# Antibody Fv variants against a DUF3791 domain-containing protein

Target, a bacterial DUF3791 domain-containing protein: MDKKILEFITFTIGSIANSVHKSPSEIYKILKQTNIIDGYLVPAYDVLHTFSRQYLVNDIIEFLEEKGVKLC

Starting Fv (heavy chain H:, light chain L:, target residues unprefixed, each chain numbered sequentially): VH: QVQLVQSGSEVKKPGASVTVSCKASGYNLLHYLSHWVRQAPGQGLEWIGWITYINDASNYGQKFEDRVSMTRETSISTAYMELRSLRSDDTAVYYCLTSRIRRDSGIKYWGQGTLVTVSS VL: DIQMTQSPSTLSASVGDRVTITCRASQTVYQNLAWYQQKPGKAPNILIYKASDLKNGVPARFSGGGSGTEFTLTISGLQPDDFATYYCQQNYSLPITFGQGTKVEIK

This is the structural model for those sequences.
Amino acid sequence: MDKKILEFITFTIGSIANSVHKSPSEIYKILKQTNIIDGYLVPAYDVLHTFSRQYLVNDIIEFLEEKGVKLC
Amino acid sequence: QVQLVQSGSEVKKPGASVTVSCKASGYNLLHYLSHWVRQAPGQGLEWIGWITYINDASNYGQKFEDRVSMTRETSISTAYMELRSLRSDDTAVYYCLTSRIRRDSGIKYWGQGTLVTVSS
Amino acid sequence: DIQMTQSPSTLSASVGDRVTITCRASQTVYQNLAWYQQKPGKAPNILIYKASDLKNGVPARFSGGGSGTEFTLTISGLQPDDFATYYCQQNYSLPITFGQGTKVEIK
């Protein structure tokens, strides 16, 4: 895995964790189980890293809700 | 159903530029990528680049970086691809395609194609 | 870039035959593989996405298999309408990339 993509995944997890007041470990598990890390963050890195933090976090929260997962 | 409608065929001389437009019918494309590919006569499909509708983020194939520009006009759901410094081996059918940024479903729609002919 | 290699380049078969086209990726694309059919003078039409999911309206004689780096498109009971060129395309990583194509000719 490219170092920049790994840094982006870490940044994304932390940003969501701060936004929803959950641990980074819990967010990682959820994103892994729903295939968002390997199926979205990695393959779409070139697009997603251009988004603002707020837009990215909201996009992933919505994606999780489409998959039946609520973080609140 | 969404359709992509491309601008009409073009005949150009070497050294000229061409711009191909691609209009999506009927809705907001903020969560989509616009891709461009081409197919020379009797050849396979060659990717040129993509652009987002949300923030102008784009990426071009290395072969095209110095000669291609992609733009979008989100209010009319239209993407544009300009190819400059045309050569005879740029003769091809140019297609626009869309995919969701969430890449679960692959390529959503293809335009009908635009033939660009480069000849003296 | 992820390179996609199809085989064979050309395939001759009779109506009713079962034919299989193979696509190999230079690295894993997981299940992010599509198959397209293209007839002369027309844009490619998607047949299969996510390696094995048949697009609505595509005849059931088309099926896809595989994952990771090796994929197949199978046509069970080839029909005259299936005379076309077929492409695989990975949608895992940007840039999207295509196989070089397989021309299916009716014998």
């Amino acid at each position: 895995m490219d170092k920049k993509i790994l840094e982006f995944i870490t940044f994304t997890i932390g940003s969501i964790a701060n936004s929803v007041h959950k641990s980074p470990s819990e967010i990682y598990k959820i994103l892994k189980q729903t295939n968002i890390i390997d199926g979205y963050l990695v393959p779409a890195y070139d697009v997603l890293h251009t988004f603002s933090r707020q837009y990215l976090v909201n996009d992933i929260i919505e994606f999780l809700e489409e998959k039946g997962v609520k973080l609140c | 159903q969404v359709q992509l409608v491309q601008s009409g065929s073009e005949v150009k001389k070497p050294g000229a530029s061409v711009t191909v437009s691609c209009k999506a019918s009927g809705y907001n494309l903020l969560h989509y990528l616009s891709h461009w590919v081409r197919q020379a006569p009797g050849q396979g499909l060659e990717w040129i680049g993509w652009i987002t509708y949300i923030n102008d983020a784009s990426n071009y194939g290395q072969k095209f970086e110095d000669r291609v520009s992609m733009t979008r006009e989100t209010s009319i759901s239209t993407a544009y691809m300009e190819l400059r410094s045309l050569r005879s081996d740029d003769t091809a059918v140019y297609y626009c395609l869309t995919s969701r940024i969430r890449r679960d479903s692959g390529i959503k729609y293809w335009g009908q194609g635009t033939l660009v002919t480069v000849s003296s | 870039d992820i390179q996609m290699t199809q085989s064979p380049s050309t395939l001759s078969a009779s109506v009713g035959d079962r034919v299989t086209i193979t696509c190999r990726a230079s690295q894993t694309v997981y299940q992010n593989l599509a198959w397209y059919q293209q007839k002369p003078g027309k844009a490619p039409n998607i047949l299969i996405y996510k390696a094995s999911d048949l697009k609505n309206g595509v005849p059931a004689r088309f099926s896809g298999g595989g994952s990771g780096t090796e994929f197949t498109l199978t046509i069970s009971g080839l029909q005259p309408d299936d005379f076309a060129t077929y492409y695989c395309q990975q949608n895992y990583s940007l840039p999207i990339t295509f196989g070089q194509g397989t021309k299916v000719e009716i014998k």

All structures and outcomes here are computed predictions, and none was measured at the bench.

## 1. H:W50K, H:T52M, H:R102V

In silico, H:W50K with H:T52M and H:R102V was expected to lower affinity sharply. In the parent, H:R102 lay against target Y40 and F63, hydrogen-bonded to the D59 backbone and formed salt bridges with D59, E62 and E66. H:W50 rested on D46 and V47, and H:T52 grazed V47. The variant could not be placed reliably. Losing the arginine's charge and the tryptophan's broad surface were both plausible causes.

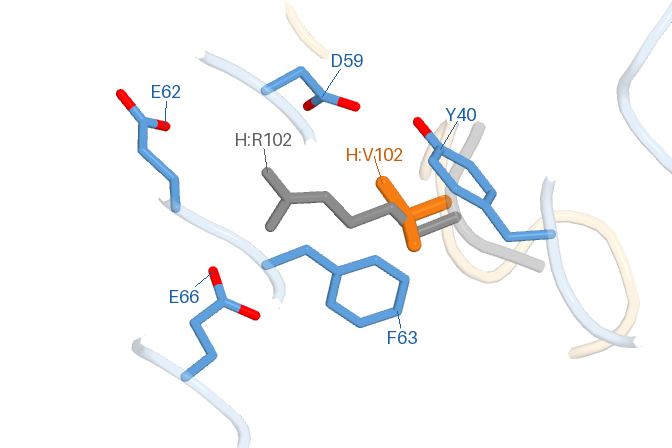
H:R102V overlaid on the parent's pose near target Y40, D59, E62, F63 and E66, with the old side chain gray, the new one orange and target residues blue. In every panel, a dashed line is a polar contact in that particular model; the text goes by what most predictions agree on, which may be fewer bonds.

## 2. H:I101V, L:L94F

With H:I101V and L:L94F, predicted binding came out about equal to the parent's. H:V101 kept the packing on target Y40 and V47 and added L48. L:F94 settled against A44 and V47, where leucine had only brushed P43, D46 and V47. Both positions stayed hydrophobic, which may explain the tolerance. The starting design remained the parent.

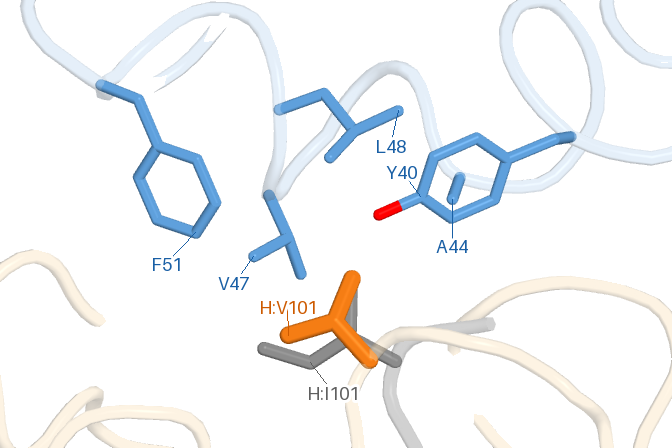
H:I101V among target Y40, V47 and L48.

## 3. H:R102L, L:S93K

The H:R102L, L:S93K variant was predicted to bind the target worse. It gave no dependable pose. L:S93 had made only glancing contact with target P43, so the likelier cost lay at H:102, where leucine could offer hydrophobic surface but no salt bridges.

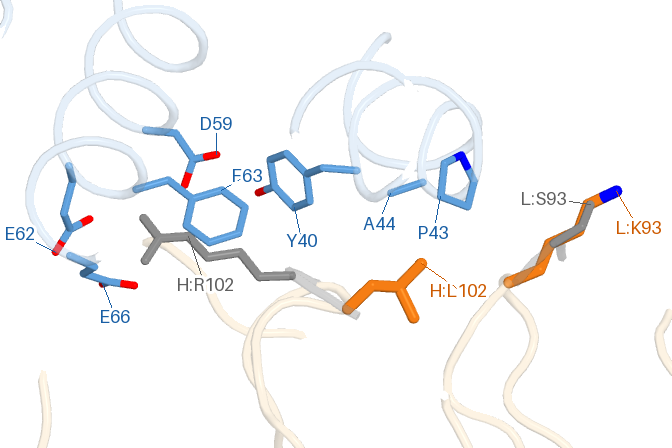
H:R102L and L:S93K with target Y40, P43, D59, E62, F63 and E66.

## 4. H:H31R

Of the parent and the H:H31R variant, the better predicted binder was neither. The histidine's hydrogen bond to target Y55 gave way to a salt bridge with E62, and H:I101 lost its packing on Y40. The gain and losses apparently cancelled, and the parent was kept.

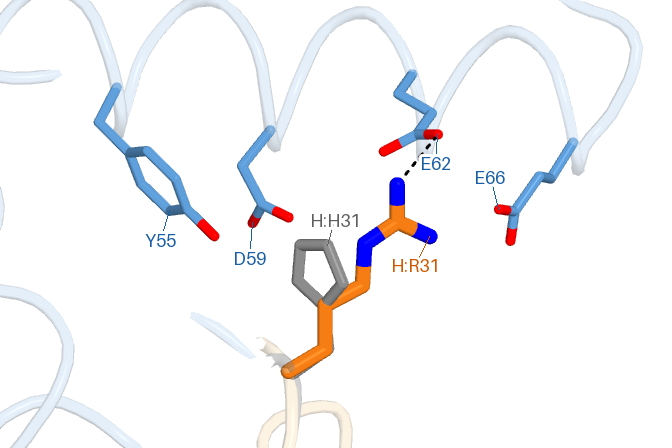
H:H31R beside target Y55, D59 and E62.

## 5. H:L30N, H:T52S, H:I54H

H:L30N, H:T52S and H:I54H on the target: probable improvement in modelled binding. H:L30 had scarcely reached target Y55, whereas H:N30 hydrogen-bonded to it through both backbone and side chain. H:H54 packed against F51 and Y55 as isoleucine had, and H:S52 lightly touched V47 and F51. A polar partner for the tyrosine was a reasonable explanation, although no mutation was tested alone. This variant became the parent.

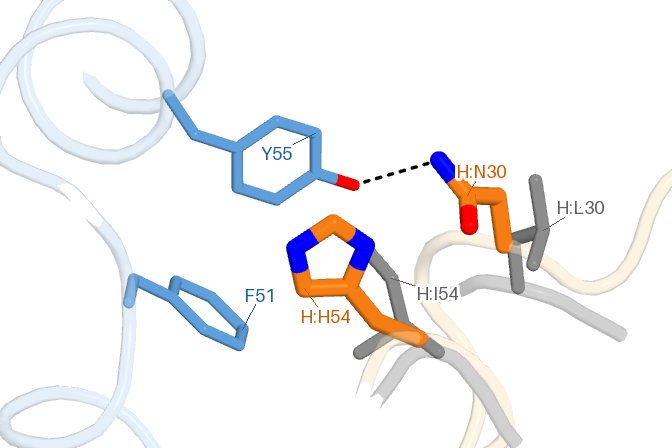
H:I54H and H:L30N with target F51 and Y55.

## 6. H:I101F, L:Y92S

In silico, H:I101F with L:Y92S was expected to reduce affinity greatly. H:I101 had fitted among target Y40, V47 and F51, while L:Y92 had covered P43 and hydrogen-bonded to the D38 backbone. No convincing complex emerged. Phenylalanine may have crowded the first site, and serine was probably too short to serve the second.

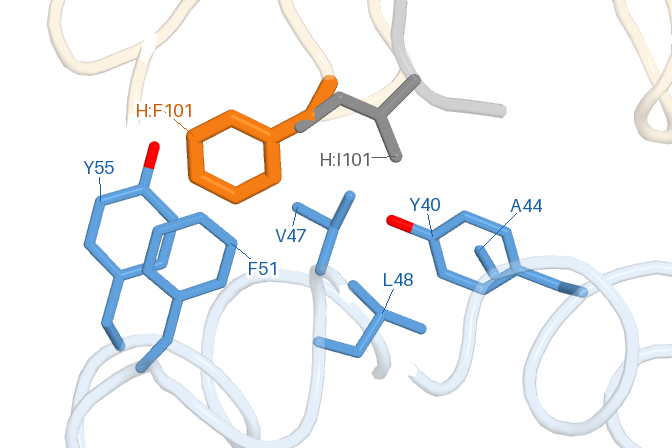
H:I101F among target Y40, V47 and F51.

## 7. H:A57P, H:R102K, H:D104L

With H:A57P, H:R102K and H:D104L, computed binding came out far weaker than for the parent. H:A57 had packed against target T50 and H:D104 against F63, while H:R102 had paired with D59 and E66. The new contacts were uncertain. Lysine retained the charge but lacked arginine's flat group of hydrogen-bond donors, and proline may also have strained CDR-H2.

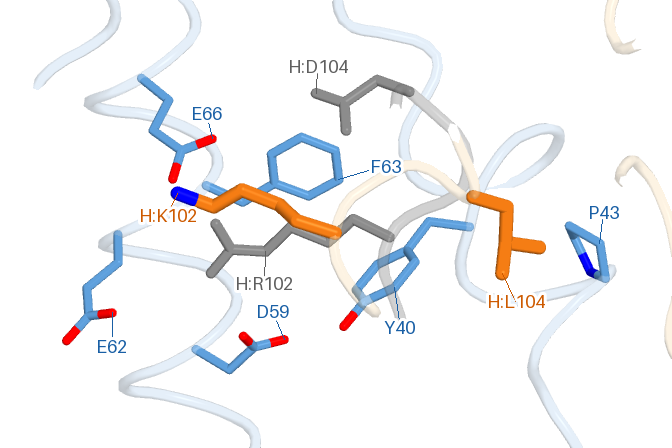
H:R102K and H:D104L overlaid on the parent's pose near target Y40, D59, F63 and E66.

## 8. H:S52G, H:R102K

The H:S52G, H:R102K variant was predicted to bind much worse. Again there was no reliable placement. Since H:S52 had only skimmed target V47 and F51, the result added to the suspicion that charge alone was insufficient at H:102. Glycine could nevertheless have contributed by loosening CDR-H2.

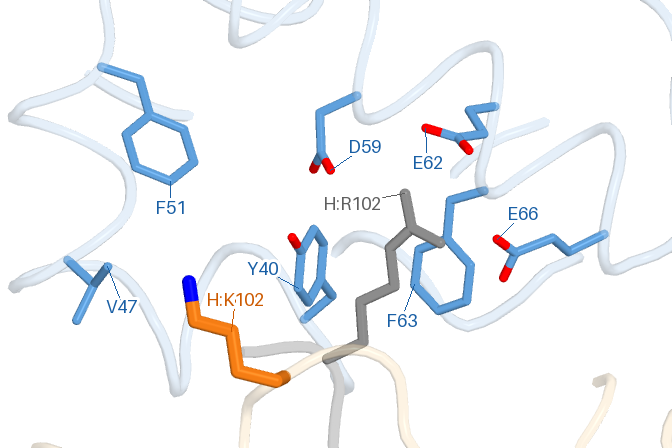
H:R102K with target Y40, D59, E62, F63 and E66.

## 9. H:R103N

Between the parent and the H:R103N variant, the better predicted binder was the parent, by a wide margin. H:R103 had lain against target G39 and hydrogen-bonded to its backbone. Asparagine made no lasting contact, and H:W50 also lost its packing on D46. The shorter side chain probably could not reach G39, removing an anchor that may have steadied the wider interface.

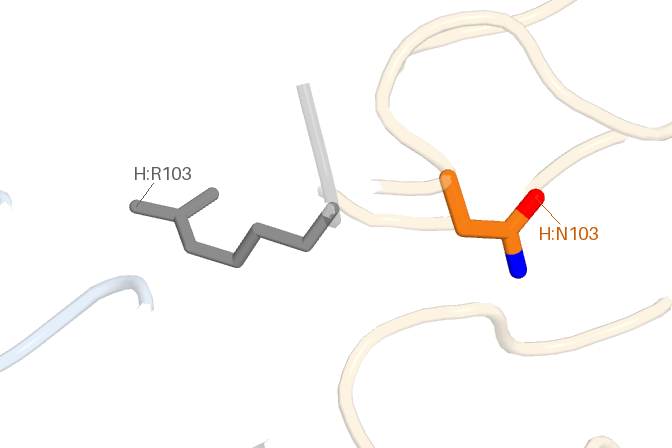
H:R103N with the parent overlaid on the variant's pose, and no target residue near enough to draw.

## 10. H:N55S, H:A57L, L:Y92F

H:N55S, H:A57L and L:Y92F on the target: probable severe impairment of modelled binding. H:N55 had hydrogen-bonded to both the backbone and side chain of target T50, with H:A57 packed alongside. No trustworthy pose was found. Serine may have been too short and leucine too bulky there, while L:F92 lacked the hydroxyl that presumably bonded to the D38 backbone.

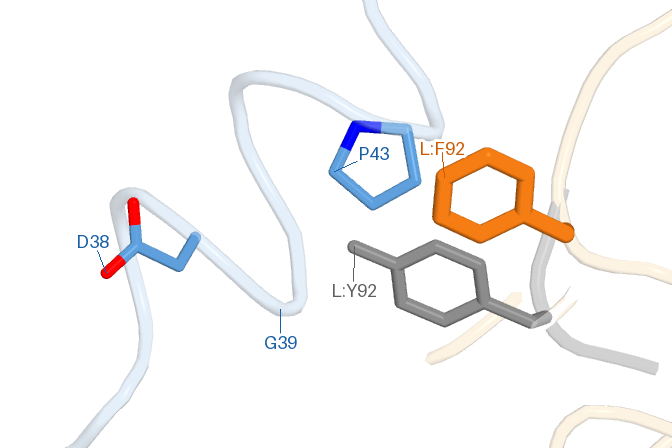
L:Y92F beside target D38, G39 and P43.

## 11. H:N30V, H:W50Y, H:R102N

In silico, H:N30V with H:W50Y and H:R102N was expected to cut affinity steeply. These mutations removed the amide that bonded to target Y55, shrank the ring over D46 and V47, and took away the charge facing D59 and E66. With three sites changed and the pose unresolved, the loss could not be apportioned.

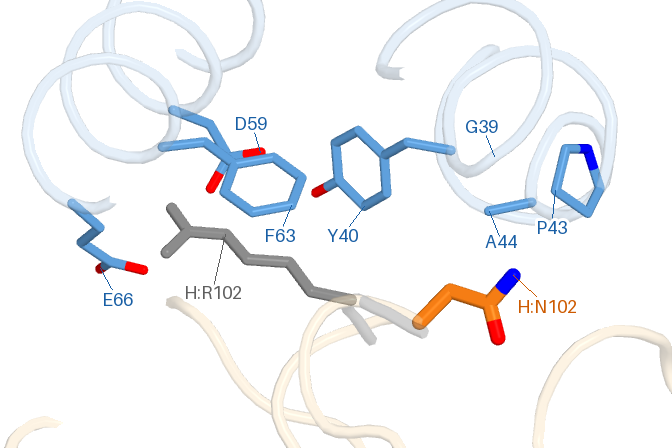
H:R102N with target Y40, D59, F63 and E66.

## 12. H:N55L

With H:N55L, predicted binding came out much weaker than for the parent. Leucine is close to asparagine in size, but its side chain cannot make the hydrogen bonds that had held target T50. This mutation alone left the Fv without a credible pose, suggesting that polar recognition of T50 was central to the interface.

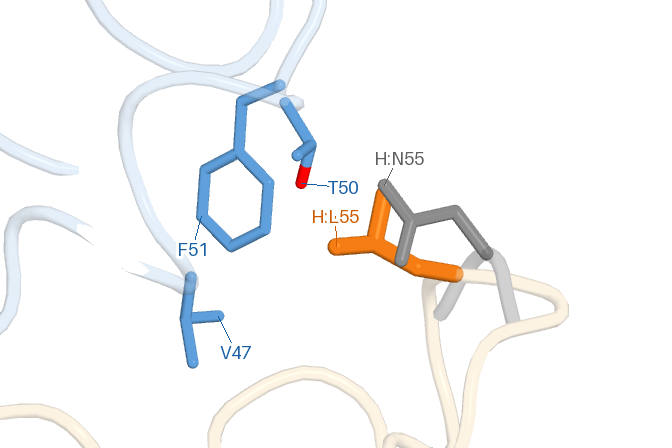
H:N55L near target V47, T50 and F51.

## 13. H:I101W, H:R102K

The H:I101W, H:R102K variant was predicted to bind far worse. Its placement was uncertain. Tryptophan may have been too large for the isoleucine's site among target Y40, V47 and F51. However, lysine at H:102 had already appeared in two heavily weakened variants and might have accounted for the loss by itself.

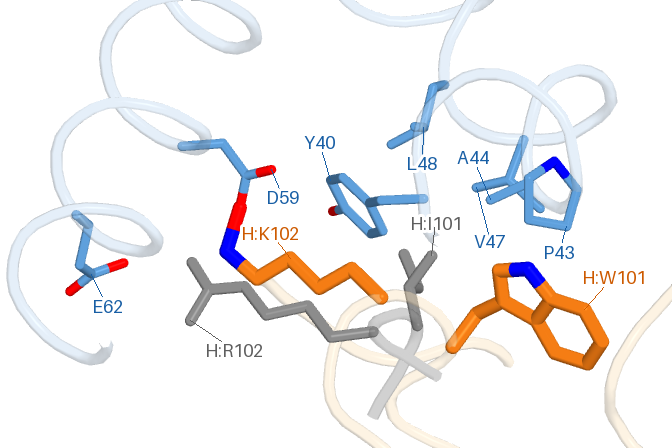
H:R102K and H:I101W with target Y40, V47, D59 and E62.

## 14. H:H31R, H:K108L

Of the parent and the H:H31R, H:K108L variant, the better predicted binder was the variant. H:H31 had packed against target Y55 and D59 and hydrogen-bonded to D59. H:R31 packed against and hydrogen-bonded to Y55, and formed salt bridges with both D59 and E62. Neither residue at H:108 made sustained contact.

Arginine seemed well suited to this acidic patch, yet it had brought no gain in variant 4. The intervening mutations, including neighboring H:L30N, may have positioned it better, or H:K108L may have helped indirectly. Both mutations were carried forward.

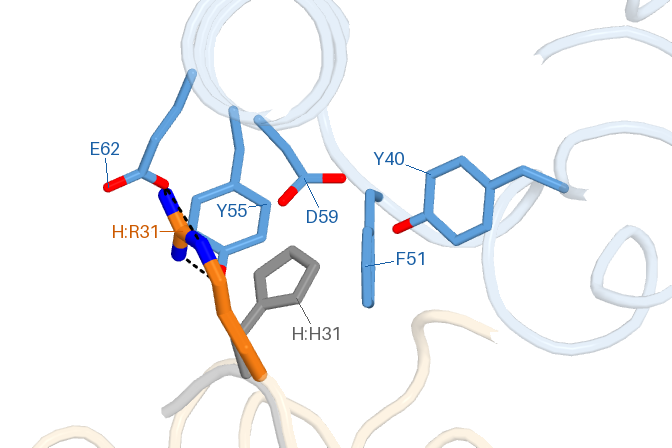
H:H31R with target Y55, D59 and E62.

## 15. H:R100N

H:R100N on the target: probable improvement in computed binding. The arginine's salt bridge with target E66 disappeared, and asparagine made no persistent contact. Elsewhere, H:I101 gained packing on Y40 and H:R103 gained a hydrogen bond to the G39 backbone, while L:L94 lost a backbone-to-backbone bond with P43. The local contacts did not explain the gain, but CDR-H3 may have seated better with one fewer arginine. This variant became the parent.

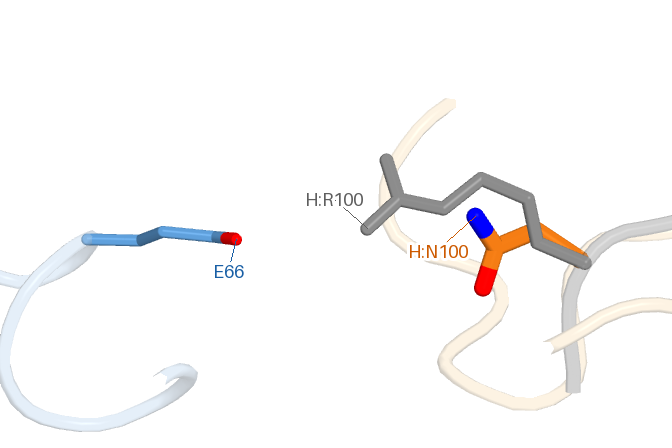
H:R100N near target E66.

## 16. H:I101R, L:S93M, L:L94T

In silico, H:I101R with L:S93M and L:L94T was expected to lower affinity drastically. H:R101 kept the packing on target Y40 and V47, added F51, hydrogen-bonded to Y40 and paired with D59. L:T94 exchanged packing on V47 for a hydrogen bond to D46, and L:M93 only brushed V42 and P43.

Meanwhile, H:R31 lost its D59 salt bridge and H:R103 its bond to G39. The new arginine may have competed for D59 while placing charge on a hydrophobic patch, and the loss of the leucine could have added to the cost.

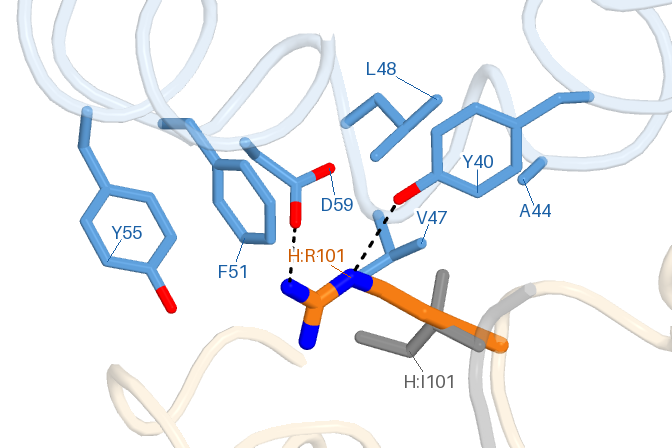
H:I101R among target Y40, V47, F51 and D59.

## 17. H:L33D

With H:L33D, modelled binding came out far weaker than for the parent. H:L33 had rested on target V47, and the variant had no well-defined pose. A carboxylate there would probably have had to shed water without gaining a polar partner, and the target's acidic face may also have repelled it.

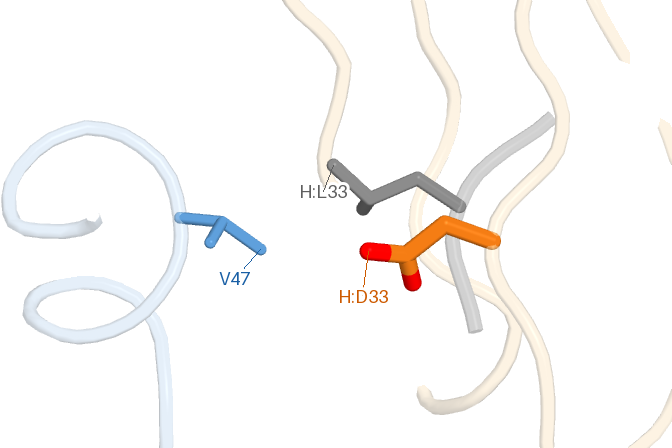
H:L33D overlaid on the parent's pose beside target V47.

## 18. H:H54T, L:Y92F

The H:H54T, L:Y92F variant was predicted to bind the target much worse. It adopted a different pose. H:T54 hydrogen-bonded to the target P43 backbone, whereas histidine had packed against F51 and Y55. L:F92 lay against T34, K67 and V69 rather than D38 and P43. Losing the histidine ring, the tyrosine hydroxyl or both may have destabilized the original arrangement.

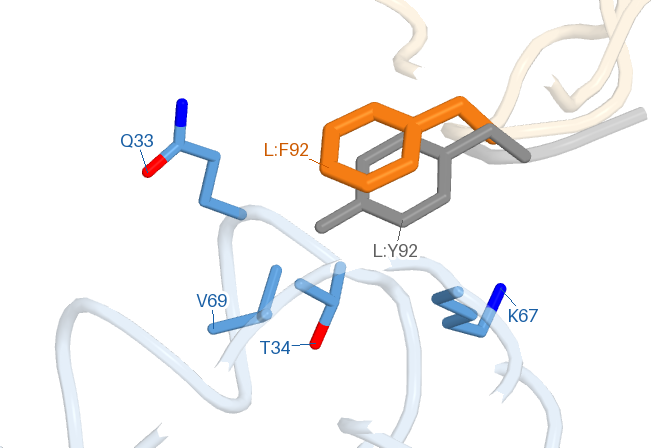
L:Y92F with the parent overlaid on the variant's pose, near target Q33, T34, K67 and V69.

## Best design and what the predictions favored

Variant 15 was the best design, carrying H:L30N, H:H31R, H:T52S, H:I54H, H:R100N and H:K108L. It was predicted to bind far better than the starting Fv, with moderate confidence in its interface.

Final sequence: VH: QVQLVQSGSEVKKPGASVTVSCKASGYNLNRYLSHWVRQAPGQGLEWIGWISYHNDASNYGQKFEDRVSMTRETSISTAYMELRSLRSDDTAVYYCLTSNIRRDSGILYWGQGTLVTVSS VL: DIQMTQSPSTLSASVGDRVTITCRASQTVYQNLAWYQQKPGKAPNILIYKASDLKNGVPARFSGGGSGTEFTLTISGLQPDDFATYYCQQNYSLPITFGQGTKVEIK

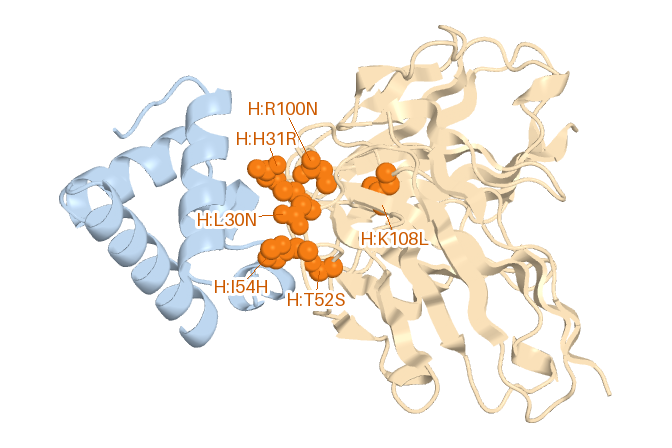
The final complex, with the target pale blue, the Fv pale orange and side chains that differ from the start as orange spheres.

The predictions favored arginines at H:31 and H:102 facing the target's acidic patch of D59, E62 and E66. Every variant that replaced H:R102 fared worse, even with lysine, although each carried other mutations. H:103 favored arginine's long reach to the G39 backbone. Placement seemed to matter more than total charge, since H:100 did better as asparagine.

Around target V47, the favored surface was hydrophobic: H:L33, H:W50, a medium aliphatic residue at H:101, and leucine or phenylalanine at L:94. Polar groups flanked it, with H:N55 bonding to T50, H:N30 to Y55 and L:Y92 to the D38 backbone. H:H54 covered F51 and Y55, and the small H:A57 sat against T50.

The clearest changes to avoid were an acid at H:33, a hydrophobic replacement for H:N55 and a short neutral residue at H:103. Combined mutations also argued, less directly, against aromatic or charged residues at H:101 and against giving up H:W50 or L:Y92.